# Side-chain swaps in a minibinder against CTD small phosphatase-like protein 2-B

An arginine stands out on one strand of this site, a positive charge beside a patch of aromatic and aliphatic side chains. The target is CTD small phosphatase-like protein 2-B from Episquamata, possibly a single domain of it, and the binder has 68 residues. All structures and binding effects here are computed, not measured.

Target sequence: MRRTPKNTLVLEVEGTLALSSLTAVWDDASTFTTTFQDRCYQVSIKLRPHLPEFLEALAKIYEIFVFTTAKQDYADQMLKVLGPQRKLIRHQLSQEDCLCSHGSYVKDLSVVERDLDRTVAVATCLQAFPYQMSNVIVVPEWQGDRQDKELLRLIPALQTISQAVDIRAEIARKHRGRGKVERLFPL

Starting binder: MTKEEIIKKIEELFKKESPRSEEELKKLLDVVEEVGYEKVSKFFEKNKDKIKNLLDDLILWLIKYYGP

The two are predicted to dock like this:
Amino acid sequence: MRRTPKNTLVLEVEGTLALSSLTAVWDDASTFTTTFQDRCYQVSIKLRPHLPEFLEALAKIYEIFVFTTAKQDYADQMLKVLGPQRKLIRHQLSQEDCLCSHGSYVKDLSVVERDLDRTVAVATCLQAFPYQMSNVIVVPEWQGDRQDKELLRLIPALQTISQAVDIRAEIARKHRGRGKVERLFPL
Amino acid sequence: MTKEEIIKKIEELFKKESPRSEEELKKLLDVVEEVGYEKVSKFFEKNKDKIKNLLDDLILWLIKYYGP
Repeated sequence: MRRTPKNTLVLEVEGTLALSSLTAVWDDASTFTTTFQDRCYQVSIKLRPHLPEFLEALAKIYEIFVFTTAKQDYADQMLKVLGPQRKLIRHQLSQEDCLCSHGSYVKDLSVVERDLDRTVAVATCLQAFPYQMSNVIVVPEWQGDRQDKELLRLIPALQTISQAVDIRAEIARKHRGRGKVERLFPL
Repeated sequence: MTKEEIIKKIEELFKKESPRSEEELKKLLDVVEEVGYEKVSKFFEKNKDKIKNLLDDLILWLIKYYGP
């Protein structure tokens, strides 16, 4: 049986790994149906380019979590789109796992229950994980461009980070000179 | 945005993007009130540059975060 990697990778979903739409008809999209206010909606899901390759490469080095503020049922349907690669995500956390702070749901990496010096989160902004911003690598929010290469660029960066003694220190070192995640934040 | 500005914006979206019955508009406005105008205001601020399909974006947002 495969061993659980010592490092932990926590991924946001919407805007980081995938997009949803009620309007778009994408040739390469999967769909599911849901009911809201007694009306049936067809939700189209589009995966960020290179997501299968990203998961396959990083599952060897990281125990992979997904953490979203979306409702659990919605997140379940969205992740089914991955097909066989869904197994590479060992844990799914959703709105039910969030803290409610001043009427808003926030994500606290402490609920992942892994060593923070071996944990990296990937999100479109630092405020996605407001209690552990030093653990966050920010990627540009995906707008649906089929030529997007951000997940590919992230593979070698996360491989390098996995070798660090303290992941937070390595992330901070890459941000020296700007006080923020420069390489992984758009200017 | 104020409560009144949000309601007016949603009414405009129904008329412009997807004319529906007054009953459907009322149901959506009831959900918006239940969710809270501060949260809906933040949705519109985040999407201020959208010029089409904004009603569908709002409905999907409600499904994702405030659905069953």

At the start, binder helix 4 lies against target Leu22, Phe36, Tyr41 and Tyr74. Helix 2 makes salt bridges to target Asp38 and that arginine, Arg39, while helix 3 reaches target Gly103. Each step makes swaps in the reference, the best binder so far, and is judged against it. Residues belong to the binder unless marked as the target's.

## Step 1: proline 19 to glycine, arginine 20 to phenylalanine, aspartate 56 to glutamine

This variant is expected to bind more strongly than the start and becomes the reference. In the loop before helix 2, Arg20 holds a like charge near target Arg39. Phe20 keeps the packing without that charge, and Gly19 adds a backbone hydrogen bond to the same arginine. On helix 4, Gln56 stays against target Leu22 and trades a hydrogen bond to target Thr23 for packing. Relief of repulsion plausibly contributes, though no swap is isolated.

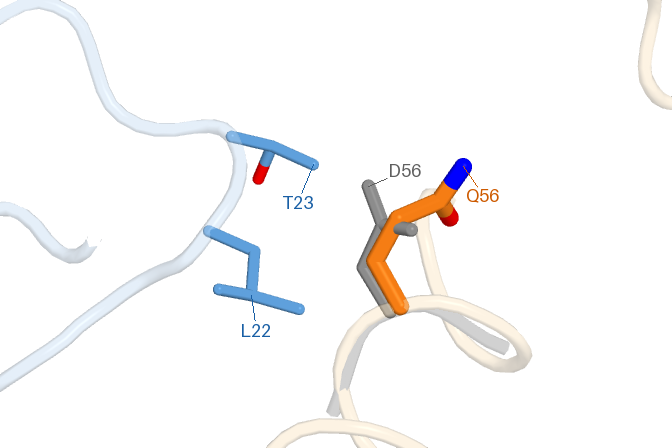
Aspartate 56 to glutamine beside target Leu22 and Thr23, with the old side chain gray, the new one orange and target residues blue. Throughout, dashed lines are the polar contacts of just the one model drawn; the text counts only contacts that most of the models share.

## Step 2: phenylalanine 20 to serine, isoleucine 63 to valine, glycine 67 to serine

These swaps are predicted to hinder binding. Ser20 lets go of target Arg39, and Val63, one carbon shorter, keeps target Phe36 and Tyr74 but loses target Thr34 and Tyr41. A backbone hydrogen bond from Ser67 to target Lys71 apparently cannot repay the lost packing.

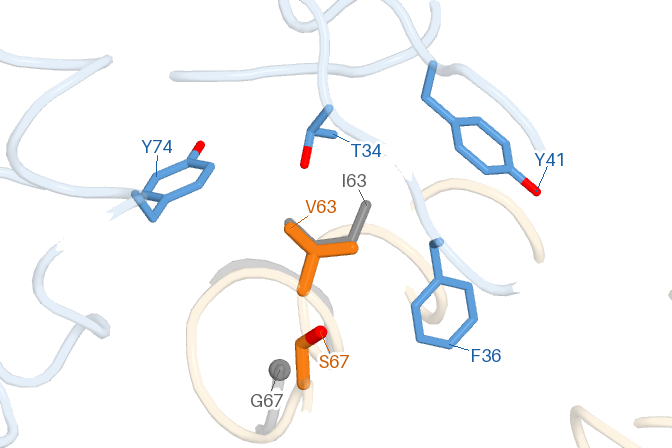
Isoleucine 63 to valine and glycine 67 to serine, with target Thr34, Phe36, Tyr41 and Tyr74.

## Step 3: lysine 39 to tyrosine, asparagine 53 to glutamate, tyrosine 65 to arginine

Computed affinity turns out lower. Tyr39 spreads over target Cys100 and Gly103 through Tyr105, and Glu53 keeps the hydrogen bond to target Thr23. Arg65, however, leaves target Thr69, Ala70 and Gln95 for target Tyr105. The seat Tyr65 occupies may be worth more than the wider contact along helix 3.

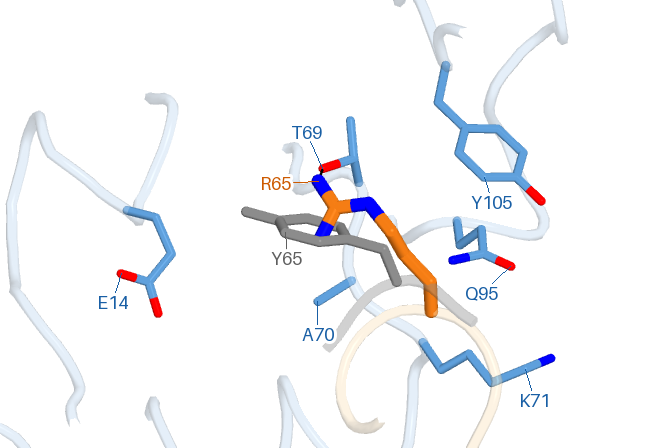
Tyrosine 65 to arginine, with target Thr69, Ala70, Gln95 and Tyr105.

## Step 4: glutamate 24 to glutamine, lysine 27 to glutamate, leucine 60 to valine

The variant is expected to bind far more weakly than the reference. Leu60 nestles among target Ser20, Ser21, Leu22, Val43 and Tyr74, of which the shorter valine reaches only Ser21 and Leu22. The salt bridge to target Arg39 passes from position 24 to Glu27, the one to target Asp38 disappears, and Gly19 and Phe20 disengage. Poorer packing and rearranged charges could both be responsible.

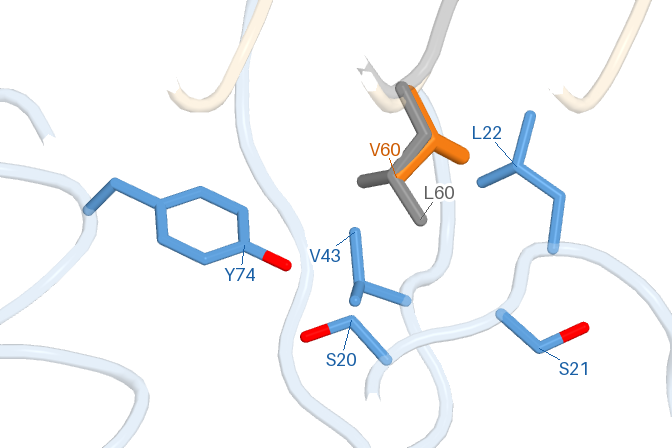
Leucine 60 to valine, with target Ser20, Ser21, Leu22, Val43 and Tyr74.

## Step 5: glutamate 24 to aspartate, leucine 28 to isoleucine, glycine 67 to asparagine

For this binder, the swaps help modelled binding, and all three pass into the new reference. Asp24 holds the salt bridge to target Arg39 on a shorter arm. Ile28 grazes target Phe36, where leucine has no steady contact, and Asn67 brushes target Lys71 and Gln95, where glycine brushes target Phe36 and Lys71. Such small differences do not explain the gain.

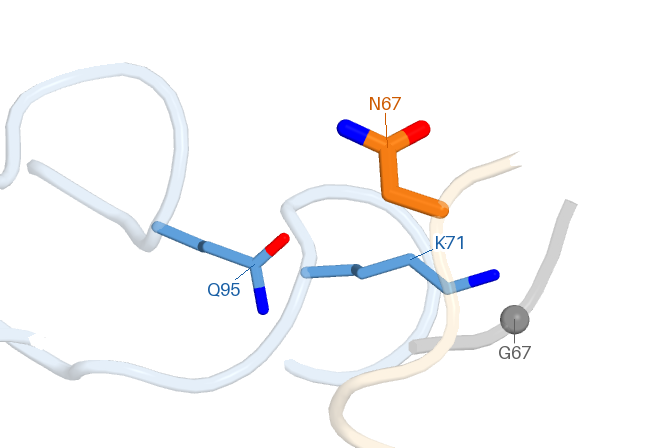
Glycine 67 to asparagine near target Lys71 and Gln95, with the old binder laid onto the new pose.

## Step 6: phenylalanine 20 to arginine, lysine 39 to arginine, glutamine 56 to alanine

Predicted affinity comes out lower. Arg20 hydrogen-bonds to target Tyr41 but returns a positive charge beside target Arg39, which loses its bond to Gly19. Ala56 only skims target Leu22 and Thr23. These costs seem to outweigh gains such as the hydrogen bond from the binder's own Arg39 to the backbone of target Gly103.

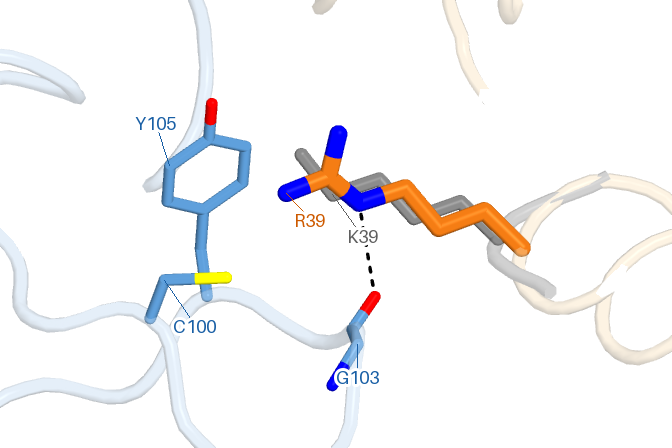
Lysine 39 to arginine, with target Cys100, Gly103 and Tyr105.

## Step 7: serine 18 to proline, lysine 52 to glutamate, asparagine 53 to glycine

This variant is expected to bind on par with the reference, which stays in place. Loop positions 18 and 52 have no lasting target contact before or after. Gly53 gives up both hydrogen bond and packing at target Thr23, so that contact looks dispensable, unless the other swaps compensate.

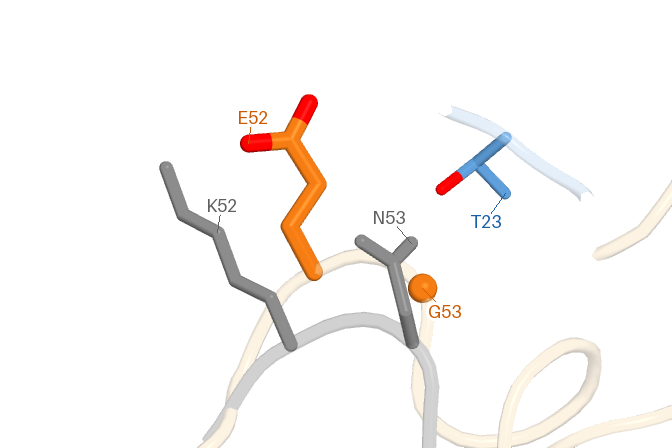
Asparagine 53 to glycine and lysine 52 to glutamate, with target Thr23.

## Step 8: glycine 19 to aspartate, lysine 42 to histidine, asparagine 53 to arginine

Together these swaps severely hinder predicted binding. In the reference, Gly19 bonds to target Arg39, Lys42 skims the target around Gly103, and Asn53 meets target Thr23. The variant cannot be placed reliably, so lost backbone freedom at 19 or crowding at 53 remains conjecture.

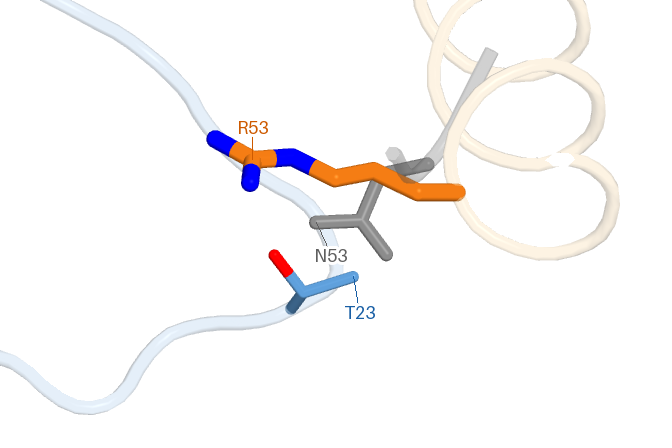
Asparagine 53 to arginine, with target Thr23.

## Step 9: asparagine 53 to serine, isoleucine 63 to leucine, tyrosine 66 to tryptophan

Modelled affinity ends up lower. Ser53 and Leu63 keep their predecessors' partners, while Trp66, just past helix 4, retains the backbone hydrogen bond to target Lys71 but comes off target Phe36. That lost aromatic contact is one possible cause, and a subtler misfit of leucine is another.

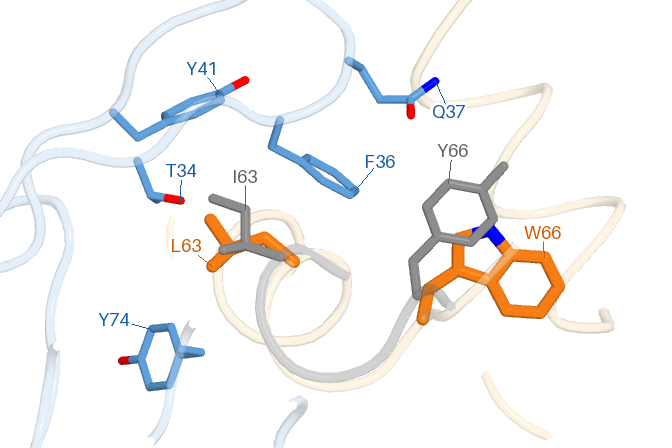
Isoleucine 63 to leucine and tyrosine 66 to tryptophan, with target Thr34, Phe36, Gln37, Tyr41 and Tyr74.

## Step 10: phenylalanine 20 to isoleucine, lysine 27 to methionine, leucine 62 to glutamate

Far weaker binding is expected of this variant. Gly19 and Ile20 both lose target Arg39. Met27 settles against it instead, leaving target Gln37 and forfeiting the salt bridge to target Asp38. Glu62 still meets target Phe36, but a carboxylate is probably a poor substitute for leucine against a nonpolar ring.

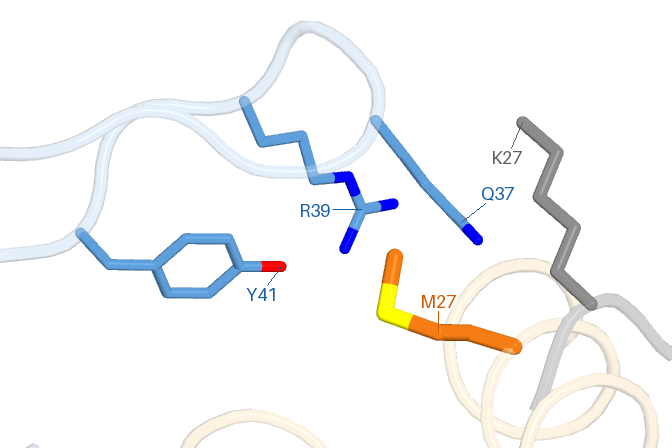
Lysine 27 to methionine near target Gln37, Arg39 and Tyr41, with the old binder laid onto the new pose.

## Step 11: glutamate 38 to aspartate, asparagine 53 to tyrosine, leucine 62 to histidine

These swaps are computed to hinder binding greatly. The original side chains rest on target Gly103, Thr23 and Phe36, respectively, but no trustworthy pose emerges to show what their replacements do. Polarity at 62 and bulk at 53 are again suspects, neither proven.

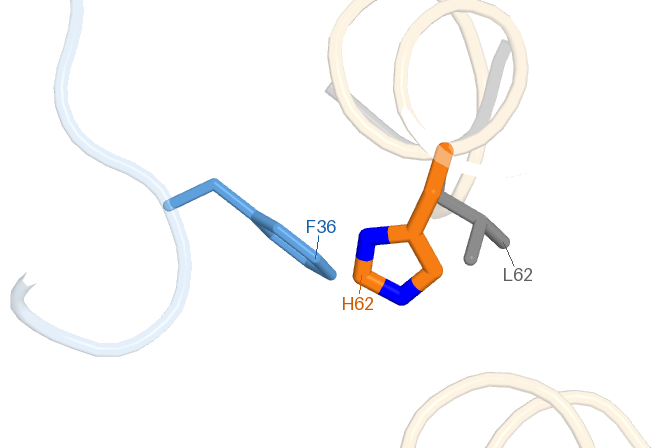
Leucine 62 to histidine, with target Phe36.

## Step 12: phenylalanine 20 to glutamine, isoleucine 59 to methionine, tyrosine 66 to tryptophan

Predicted affinity turns out much lower. With Gln20, the loop loses both its packing and its backbone bond at target Arg39. On helix 4, Met59 keeps target Tyr41 but shifts from target Leu22 to Phe36. Trp66 preserves the tyrosine's contacts this time, which points tentatively toward the other two swaps.

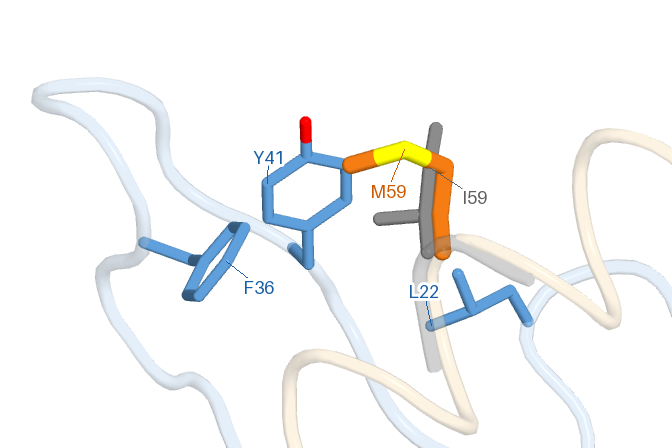
Isoleucine 59 to methionine, with target Leu22, Phe36 and Tyr41.

## Step 13: glutamine 56 to leucine, lysine 64 to glutamate, asparagine 67 to tryptophan

The variant is expected to bind much more weakly than the reference. Leu56 keeps the same partners, and Trp67 merely grazes target Lys71. Glu64 retains the lysine's contacts with target Lys71 and Tyr74 and adds target Ala70, but brings a negative charge near target Glu14. Repulsion there is a reasonable suspect.

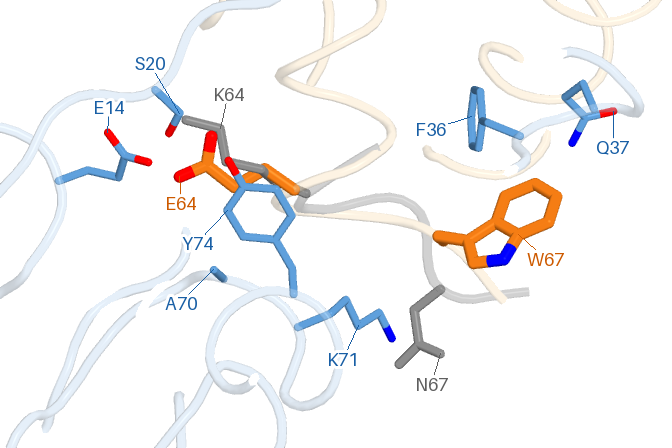
Lysine 64 to glutamate and asparagine 67 to tryptophan, with target Glu14, Ala70, Lys71 and Tyr74.

## Step 14: glutamate 38 to serine, tyrosine 65 to glutamate, tyrosine 66 to tryptophan

For this binder, the combination hinders modelled binding. Ser38 loosens the contact with target Gly103, while Trp66 adds one with target Gln37. Glu65 keeps the backbone bond to target Gln95 but abandons target Thr69 and Ala70 for Tyr105, as Arg65 does in step 3. That spot may prefer a ring to either charge.

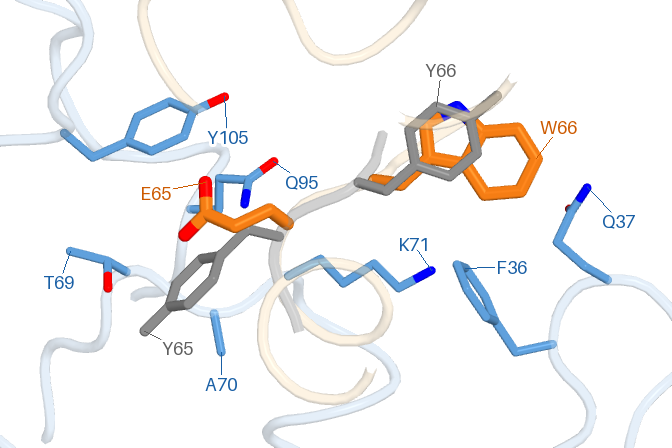
Tyrosine 65 to glutamate and tyrosine 66 to tryptophan, with target Phe36, Gln37, Thr69, Ala70, Gln95 and Tyr105.

## Step 15: lysine 39 to leucine, isoleucine 59 to valine, tyrosine 66 to lysine

Computed affinity comes out far lower. Leu39 and Val59 keep their partners, but Lys66 scarcely reaches target Phe36 and Lys71, both of which the tyrosine engages. Phe20 also loses target Arg39, and Tyr65 its bond to target Gln95. Removing the ring may unsettle the wider interface, though the smaller valine could contribute.

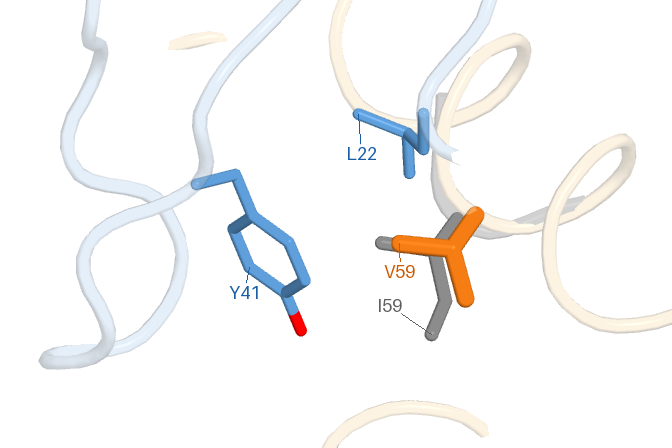
Isoleucine 59 to valine, with target Leu22 and Tyr41.

## The resulting binder and what the target wants

The best design is that of step 5, with a confidently modelled interface and stronger predicted binding than the start. It carries Gly19, Phe20 and Gln56 from step 1, plus Asp24, Ile28 and Asn67.

Final binder: MTKEEIIKKIEELFKKESGFSEEDLKKILDVVEEVGYEKVSKFFEKNKDKIKNLLQDLILWLIKYYNP

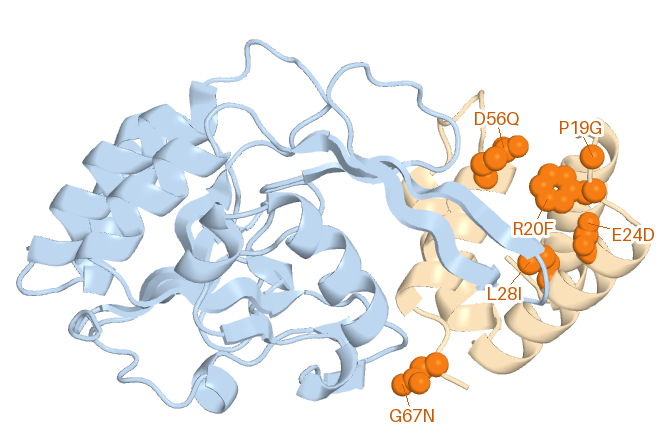
The whole complex, with the target pale blue, the binder pale orange and side chains that differ from the start as orange spheres.

Because the swaps come in groups, each positional preference is an inference. The predictions favor a nonpolar face on helix 4, with Ile59, Leu60, Leu62 and Ile63 covering target Leu22, Phe36, Tyr41 and Tyr74. They favor tyrosines at 65 and 66, the first against target Thr69 and Ala70, the second against target Phe36. Around target Arg39 they prefer glycine at 19, an uncharged ring at 20 and an acid at 24, with Lys27 paired to target Asp38.

They argue against shortening the aliphatic side chains of helix 4, polarity at 62, positive charge at 20, negative charge at 64 and replacing either of those tyrosines. Position 53 seems able to spare its contact with target Thr23, though arginine or tyrosine there looks risky.